# An antibody Fv against a cold-shock domain protein

The target is a cold-shock DNA-binding domain protein from Alphaproteobacteria.

Target sequence: MTIGTVKFFNTDKGYGFIAPENGGNDSFVHFSAVQQAGMATLSKDQRLSYEVETDRRGKQSAINLASA

Starting Fv, with VH and VL each numbered sequentially: VH: EVQLLESGGGLVQPGGSLRLSCAASGFTFSRYIMSWVRQAPGKGLEWVSSINSYSTNIYYADSVKGRFTISRDNSKNTLYLQMNSLRAEDTAVYYCARDPRPLSYDPSDGEVWGQGTTVTVSS VL: QAVLTQPASLSASPGASASLTCTLRSGIRVRLYYIYWYQQKPGSPPQYLLRYLSDDYKQQGSGVPSRFSGSKDASANAGILLISGLQSEDEADYYCMIWYNGALVFGGGTKLTVL

Structure prediction before any mutation:
Amino acid sequence: MTIGTVKFFNTDKGYGFIAPENGGNDSFVHFSAVQQAGMATLSKDQRLSYEVETDRRGKQSAINLASA
Amino acid sequence: EVQLLESGGGLVQPGGSLRLSCAASGFTFSRYIMSWVRQAPGKGLEWVSSINSYSTNIYYADSVKGRFTISRDNSKNTLYLQMNSLRAEDTAVYYCARDPRPLSYDPSDGEVWGQGTTVTVSS
Amino acid sequence: QAVLTQPASLSASPGASASLTCTLRSGIRVRLYYIYWYQQKPGSPPQYLLRYLSDDYKQQGSGVPSRFSGSKDASANAGILLISGLQSEDEADYYCMIWYNGALVFGGGTKLTVL
């Protein structure tokens, strides 16, 4: 489980990125994970807990989002 | 083999309480979002409540908010629904469901439903 | 207006194809959502068939034949369940669902009759 903050989230394109608090690579986040977490969207600087999982394309993606 | 087994249904008077359990086996329970979904006789499917892996995101349908409490015990691979202040309109078959693993294409990580447990609230 | 709308019934012949629609309310863009599909036969629990976000993000349920597939019609703002090679056992109720603001929202269901 990782803690981070939202760098940006584009609702028209359905994705954004989350920066981990303790350093390391940013995580891609898709709108589907946001909706599963009960959130209509994400806002810049929003603090989240999340898991990182590799998607089909080999990219590190944030899942299981929750407010931190 | 992935299984979800609901229990705890029964006949109860209005205003009464029941606690439903859903025993999970054949998968890593703590990795999955879990939900309760109900179906009244002759009606469609109605979501009741969901809980994420860490019990940090808990959501309820408006029709049950304040009366029902979802919980999970990851050490026992068990999902619970505490139902208080039951009403006739809560009469339904209650299903436990495992949401699919996000981003997985593997059918074994797909959604799984239990057989259901029947709750009857007679007035 | 309902979040998801499904026609109440649909009929098709054995061996043909059926295309079941799940239309999202105006303002909810089908492109952004996994559309989940379920089959339910009388007296039985619902069975997960598949979910579809895009060709790159989709999942078939365990044991679900490949003749069941998902797609979307963006111009109609709808998810589509295609059942090809219809068999008599495909006669059932079919529900769609999306995760919407933390809730699971179901369509009203379509009764498919195979005649």

Nothing here is measured: every structure and every effect on binding is a computed prediction.

## CDR-H3, CDR-L3 and neighbouring loops

The first candidate carries VH S53N and VH L103M, and predicted binding improves. In CDR-H2, the serine only grazes target N64, whereas the longer asparagine hydrogen-bonds to it. In CDR-H3, the leucine rests against target D55, while the flexible methionine lies against target H30, plausibly a better partner for a nonpolar side chain than a carboxylate. Either change could be responsible, and both pass into the incumbent, our best design so far.

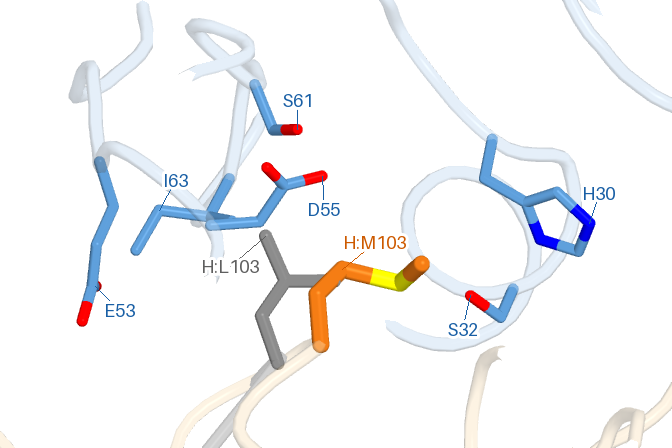
VH L103M among target H30, S32, E53, D55, S61 and I63, with the old side chain gray, the new one orange and target residues blue. In every panel, a dashed line is a polar contact in that particular model; some don't hold up in repeat predictions, and the text doesn't count them.

If we introduce VL R29N and VL W99L, we can expect looser binding. The CDR-L1 arginine forms a salt bridge with target D12 and hydrogen-bonds to the backbone of target T11 and D12; the shorter, neutral asparagine keeps none of this. In CDR-L3, leucine still meets target Q36, though it offers less surface than tryptophan. The lost arginine contacts are the more obvious suspect, and neither substitution is kept.

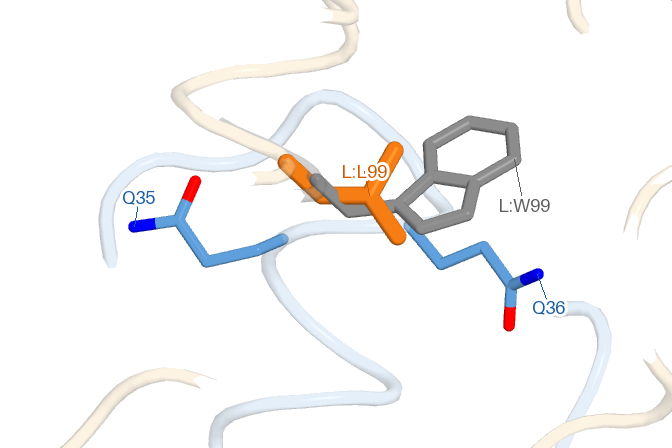
VL W99L beside target Q35 and Q36.

Carrying VH P102L, VH Y105W and VL N101L, the Fv is predicted to bind more strongly than the incumbent. VH L102 retains the proline's contact with target I63 and also reaches S32 and A33 on the target's helix. VH W105 covers target D55 as well as R56, where tyrosine meets only R56. VL L101 preserves the backbone hydrogen bond to target Q35 and settles its side chain against target Q35 and A40. Broader packing probably explains the gain, and all three are carried forward.

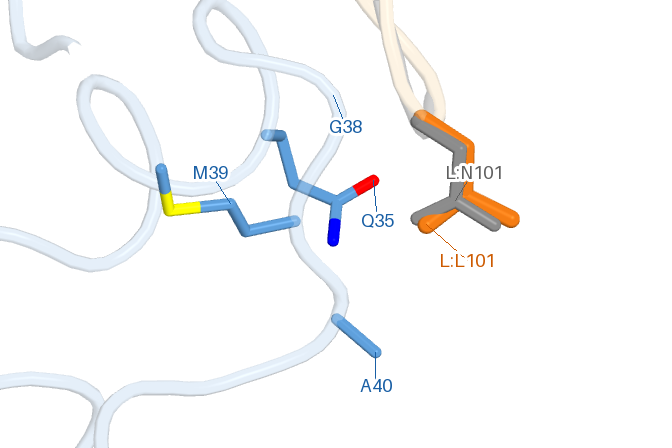
VL N101L with target Q35, G38, M39 and A40.

Modelled binding with VH W105R and VL L101N worsens. The arginine still lies along target R56, but it brings like charges together and gives up target D55. Returning to asparagine in CDR-L3 keeps the backbone bond while removing the packing against target Q35 and A40. Both changes look costly, and the incumbent stays.

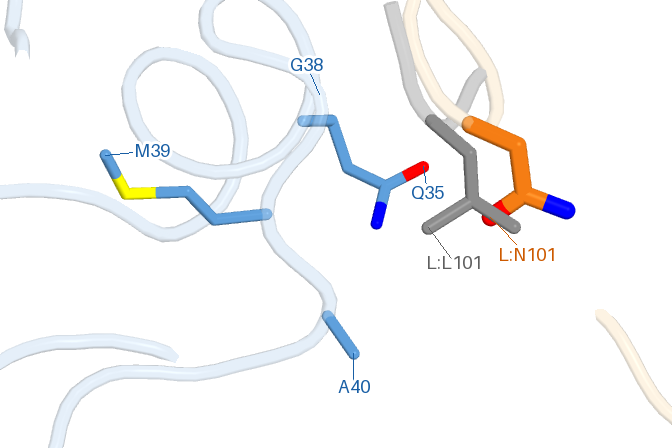
VL L101N with target Q35, G38, M39 and A40.

## CDR-L2 and the edges of the site

With VL L53H, D56E and L101F, the prediction is looser binding. The histidine adds a hydrogen bond to target H30, which leucine simply touches. The glutamate keeps the salt bridge to target R57 but comes close to the like charge of target D55. The phenylalanine shifts its packing from target Q35 to M39, still touching A40, and VL R31 loses its bond to the backbone of target K13. These costs may outweigh the new hydrogen bond.

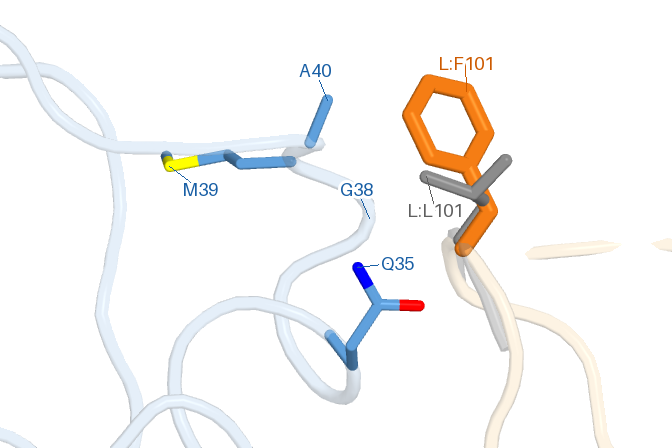
VL L101F near target Q35, G38, M39 and A40.

Carrying VH Y54K and VL D56W, the Fv is expected to bind much like the incumbent. The tyrosine touches target M1 and hydrogen-bonds to target E51, which lysine hardly reaches despite its complementary charge. The tryptophan stays against target R57 without the aspartate's salt bridge. These polar contacts appear dispensable here, but with no gain the incumbent stands.

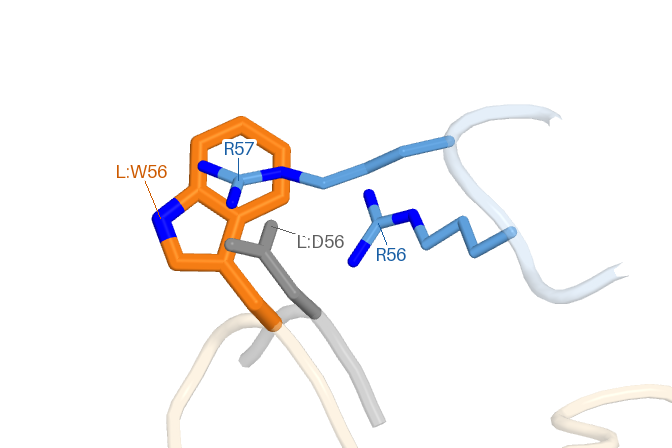
VL D56W beside target R56 and R57.

Predicted binding with VH R31Y and VL D56E holds. In CDR-H1, arginine and tyrosine alike only brush target N64, and the glutamate reproduces the aspartate's packing and salt bridge with target R57. Neither is adopted, but the result suggests that VL D56E alone does not explain the earlier loss alongside VL L53H and L101F.

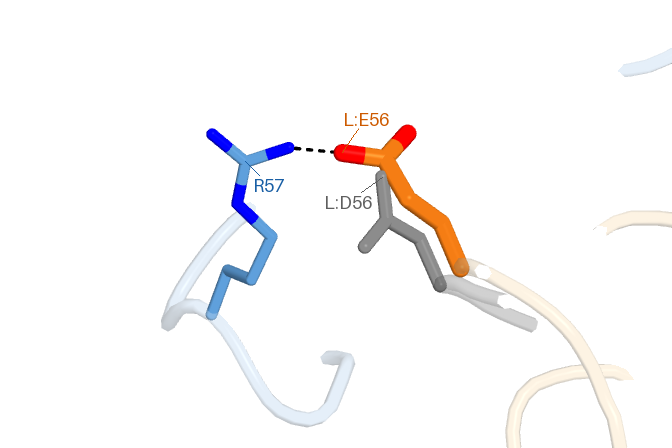
VL D56E beside target R57.

## Around the target's helix and the D12 loop

If we introduce VH I33L and VH D109E, we should see steady binding in the model. Leucine leans on target Q36 just as isoleucine does, and glutamate, like aspartate, leaves a negative charge near target E53. The chemistry is much the same, and the incumbent is retained.

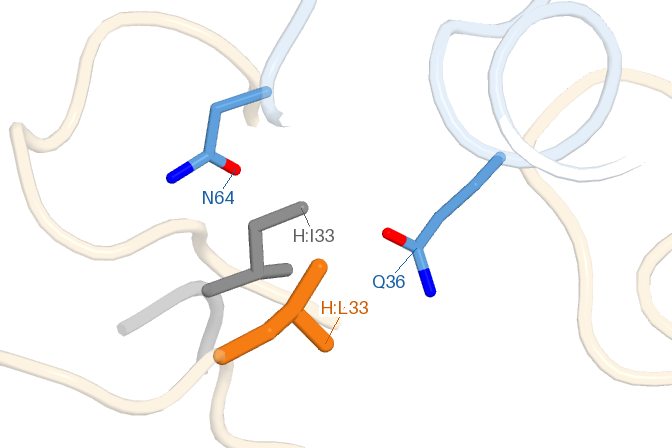
VH I33L with target Q36 and N64.

With VH N53R and VL L32Y, the candidate is predicted to be a weaker binder than the incumbent. The arginine replaces the hydrogen bond that VH N53 now makes to target E51 with a salt bridge. The tyrosine keeps leucine's contact with target F31, spreads over target D12, K13 and G14, and bonds to the backbone of target T11 and D12. Meanwhile, VL R29 and R31 lose their hydrogen bonds to that same loop, so the larger ring may gain its contacts at its neighbours' expense.

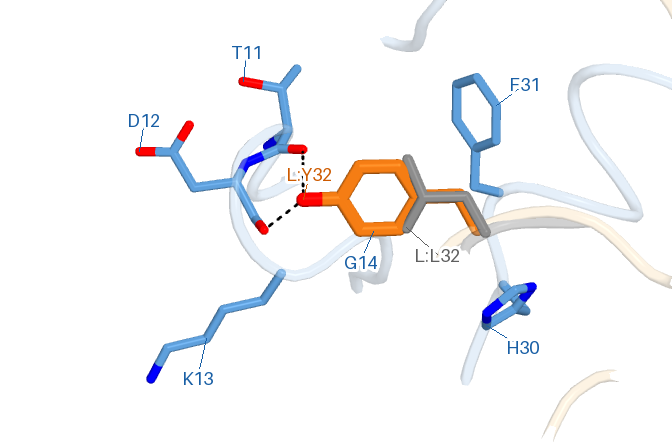
VL L32Y among target T11, D12, K13, G14, H30 and F31.

Computed binding with VH R31Y, I33F and D99N holds. The tyrosine gives up a marginal contact with target N64, and phenylalanine takes over from isoleucine against target Q36. The asparagine drops the aspartate's hydrogen bond to target Q36, while VH L102 gains contact there. Losses and gains may cancel, and nothing is carried forward.

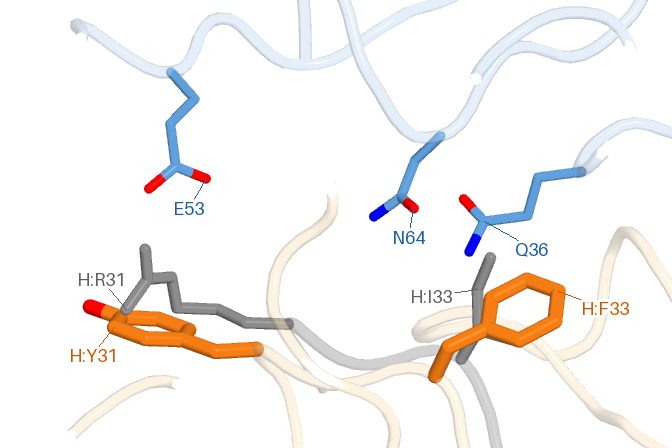
VH I33F and VH R31Y with target Q36, E53 and N64.

If we introduce VH I33Y and VL W99L, the model gives looser binding. The tyrosine leaves isoleucine's place against target Q36 and hydrogen-bonds to target N64, while both VH N53 and VH R101 lose their polar links to target E51. The leucine still touches target Q36. Both candidates with VL W99L have fared worse, but each includes another disruptive change, so we cannot blame the leucine alone.

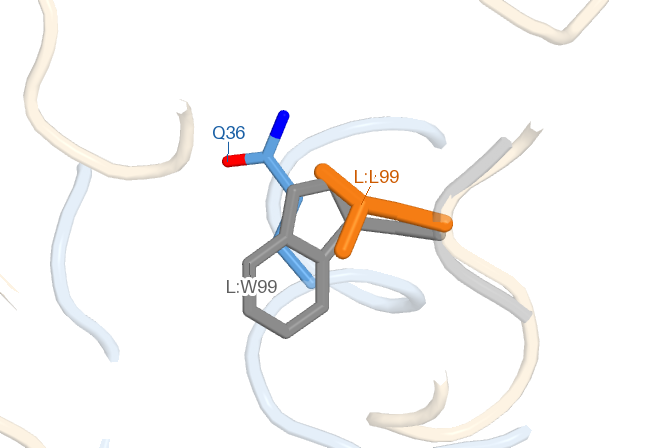
VL W99L beside target Q36.

## The target's E53 to R57 stretch and the helix flanks

Carrying VH S104N and VH W105E, the Fv is a stronger predicted binder than the incumbent. Serine scarcely reaches target E53, whereas asparagine lies against it and makes a hydrogen bond. The glutamate gives up tryptophan's contact with target D55 but forms salt bridges with target R56 and R57, a natural match for this basic loop. VL D56 trades its own salt bridge to target R57 for a backbone hydrogen bond. Both substitutions join the incumbent.

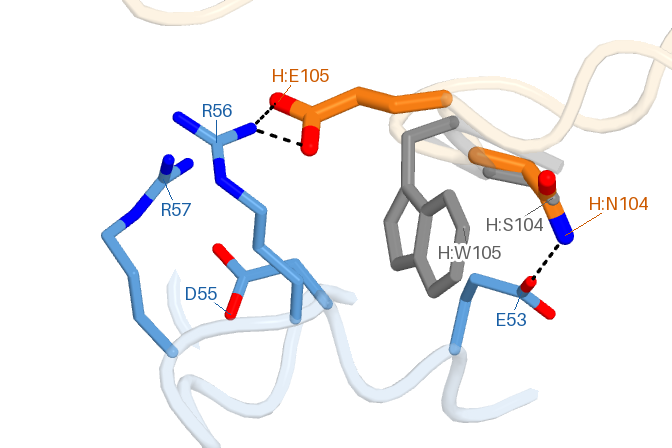
VH W105E and VH S104N with target E53, D55, R56 and R57.

Predicted binding with VH N57L and VH L102V worsens sharply. The CDR-H2 asparagine hydrogen-bonds to the backbone of target L65, which a leucine side chain cannot do, although it touches target A37 and A66. The shorter valine keeps target A33 and I63 but no longer reaches S32. Hydrogen bonds from VH N53 to target N64 and from VL Y57 to target D55 also disappear, suggesting that the disturbance spreads across the site.

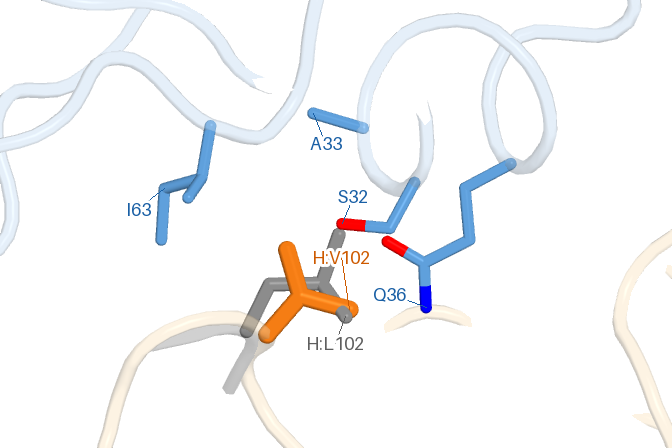
VH L102V among target S32, A33, Q36 and I63.

If we introduce VH N57S with VL Y33A and W99Q, we can expect steady binding. Serine also loses the bond to target L65, so that loss alone is unlikely to explain the preceding drop. Alanine removes the tyrosine's packing against target F31 and Q35. Glutamine keeps tryptophan's contact with target Q36 and adds a hydrogen bond to it, which may compensate. The incumbent is unchanged.

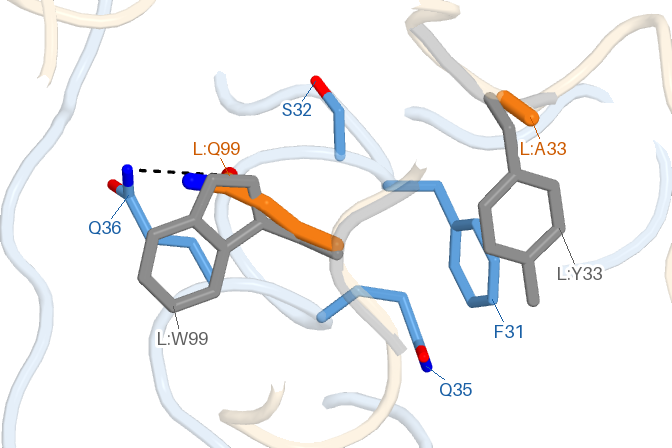
VL W99Q and VL Y33A with target F31, S32, Q35 and Q36.

With VL D56S and VL G102K, the Fv is modelled as a weaker binder than the incumbent. The serine loses the backbone hydrogen bond to target R57. The glycine pairs with target Q35 backbone to backbone; with lysine that bond goes, as does the adjacent one from VL L101. Glycine may allow a close approach or a loop shape that lysine cannot, though the serine could share the cost.

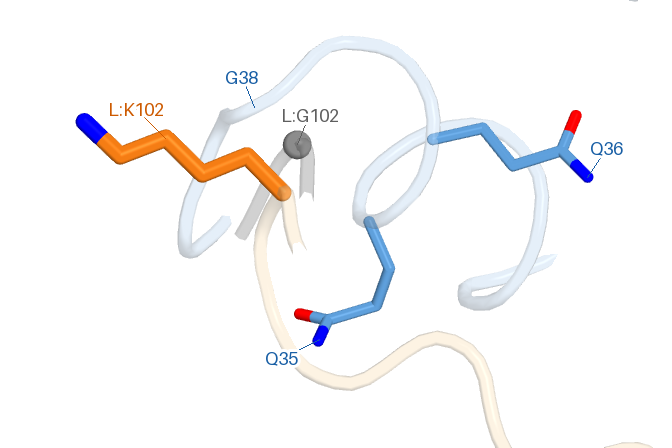
VL G102K near target Q35, Q36 and G38.

Predicted binding with VH D99Q and VH E105W improves, and both are kept. By now VH D99 has no stable target contact, and neither does its replacement, so contacts do not explain any contribution there. Tryptophan surrenders the glutamate's salt bridges and again covers target D55 and R56, while VL D56 regains its salt bridge to target R57 and VL Y57 bonds to target K59. Since the swaps in both directions at VH 105 come with another substitution, we cannot rank tryptophan against glutamate.

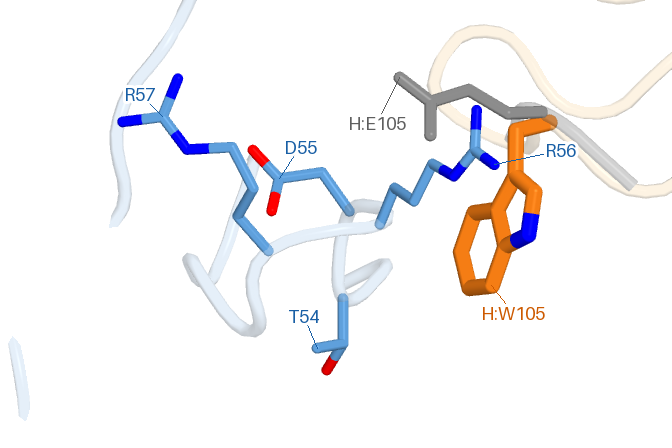
VH E105W with target T54, D55, R56 and R57.

If we introduce VH W105N with VL R31Y and W99Y, the prediction is much looser binding. The asparagine has neither tryptophan's broad face nor glutamate's charge, and only skims target R56. The CDR-L1 tyrosine loses arginine's hydrogen bonds to the backbone of target D12 and K13, while the CDR-L3 tyrosine maintains contact with target Q36. Loosening the hold on two separate target loops probably accounts for the size of the drop.

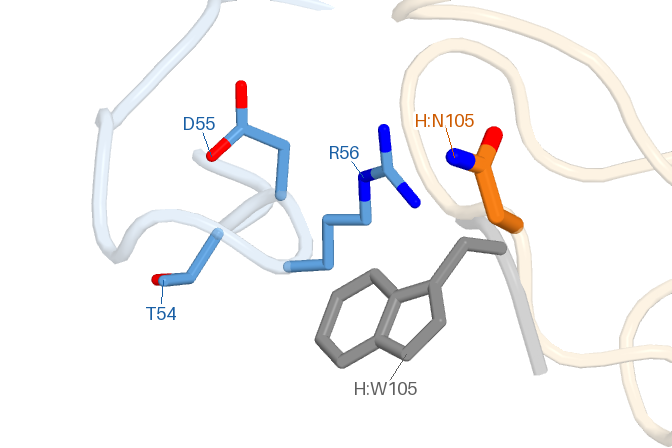
VH W105N beside target T54, D55 and R56.

## The whole interface

The best design overall carries VH S53N, D99Q, P102L, L103M, S104N and Y105W, together with VL N101L. It is predicted to bind far better than the starting Fv, and its interface is modelled with confidence.

Final sequence: VH: EVQLLESGGGLVQPGGSLRLSCAASGFTFSRYIMSWVRQAPGKGLEWVSSINNYSTNIYYADSVKGRFTISRDNSKNTLYLQMNSLRAEDTAVYYCARQPRLMNWDPSDGEVWGQGTTVTVSS VL: QAVLTQPASLSASPGASASLTCTLRSGIRVRLYYIYWYQQKPGSPPQYLLRYLSDDYKQQGSGVPSRFSGSKDASANAGILLISGLQSEDEADYYCMIWYLGALVFGGGTKLTVL

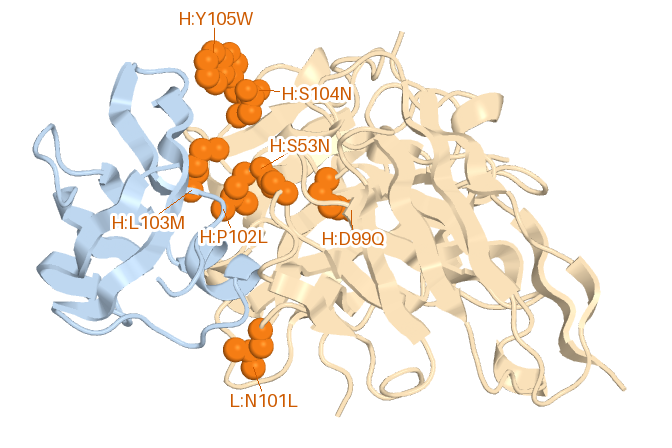
The final complex, with the target pale blue, the Fv pale orange and side chains that differ from the start as orange spheres.

The predictions favor a CDR-H3 that combines nonpolar bulk with well-placed polar groups, although no substitution is tested alone. Leucine at VH 102 spans target S32, A33 and I63, and methionine at VH 103 lies against target H30, S61 and I63. The target's acidic E51 and E53 suit a positive charge at VH R101 and hydrogen-bond donors at VH N53 and N104. At VH 105, facing target R56, either a broad aromatic ring or an acid features in improved designs.

On the VL side, the predictions favor arginines at 29 and 31 to bond with the backbone of the target's D12 loop, and leucine at 101 followed by glycine at 102 to hold target Q35. VH 31, VH 54 and VL 56 appear more tolerant, and VH 33 accepts several nonpolar side chains against target Q36.

The changes to avoid, judging from the combinations predicted to bind less well, are arginine or asparagine at VH 105, lysine at VL 102, leucine at VL 99, loss of the CDR-L1 arginines, and a smaller residue at VH 102 paired with leucine at VH 57. The predictions also argue against larger side chains whose new contacts come at the cost of their neighbours' hydrogen bonds.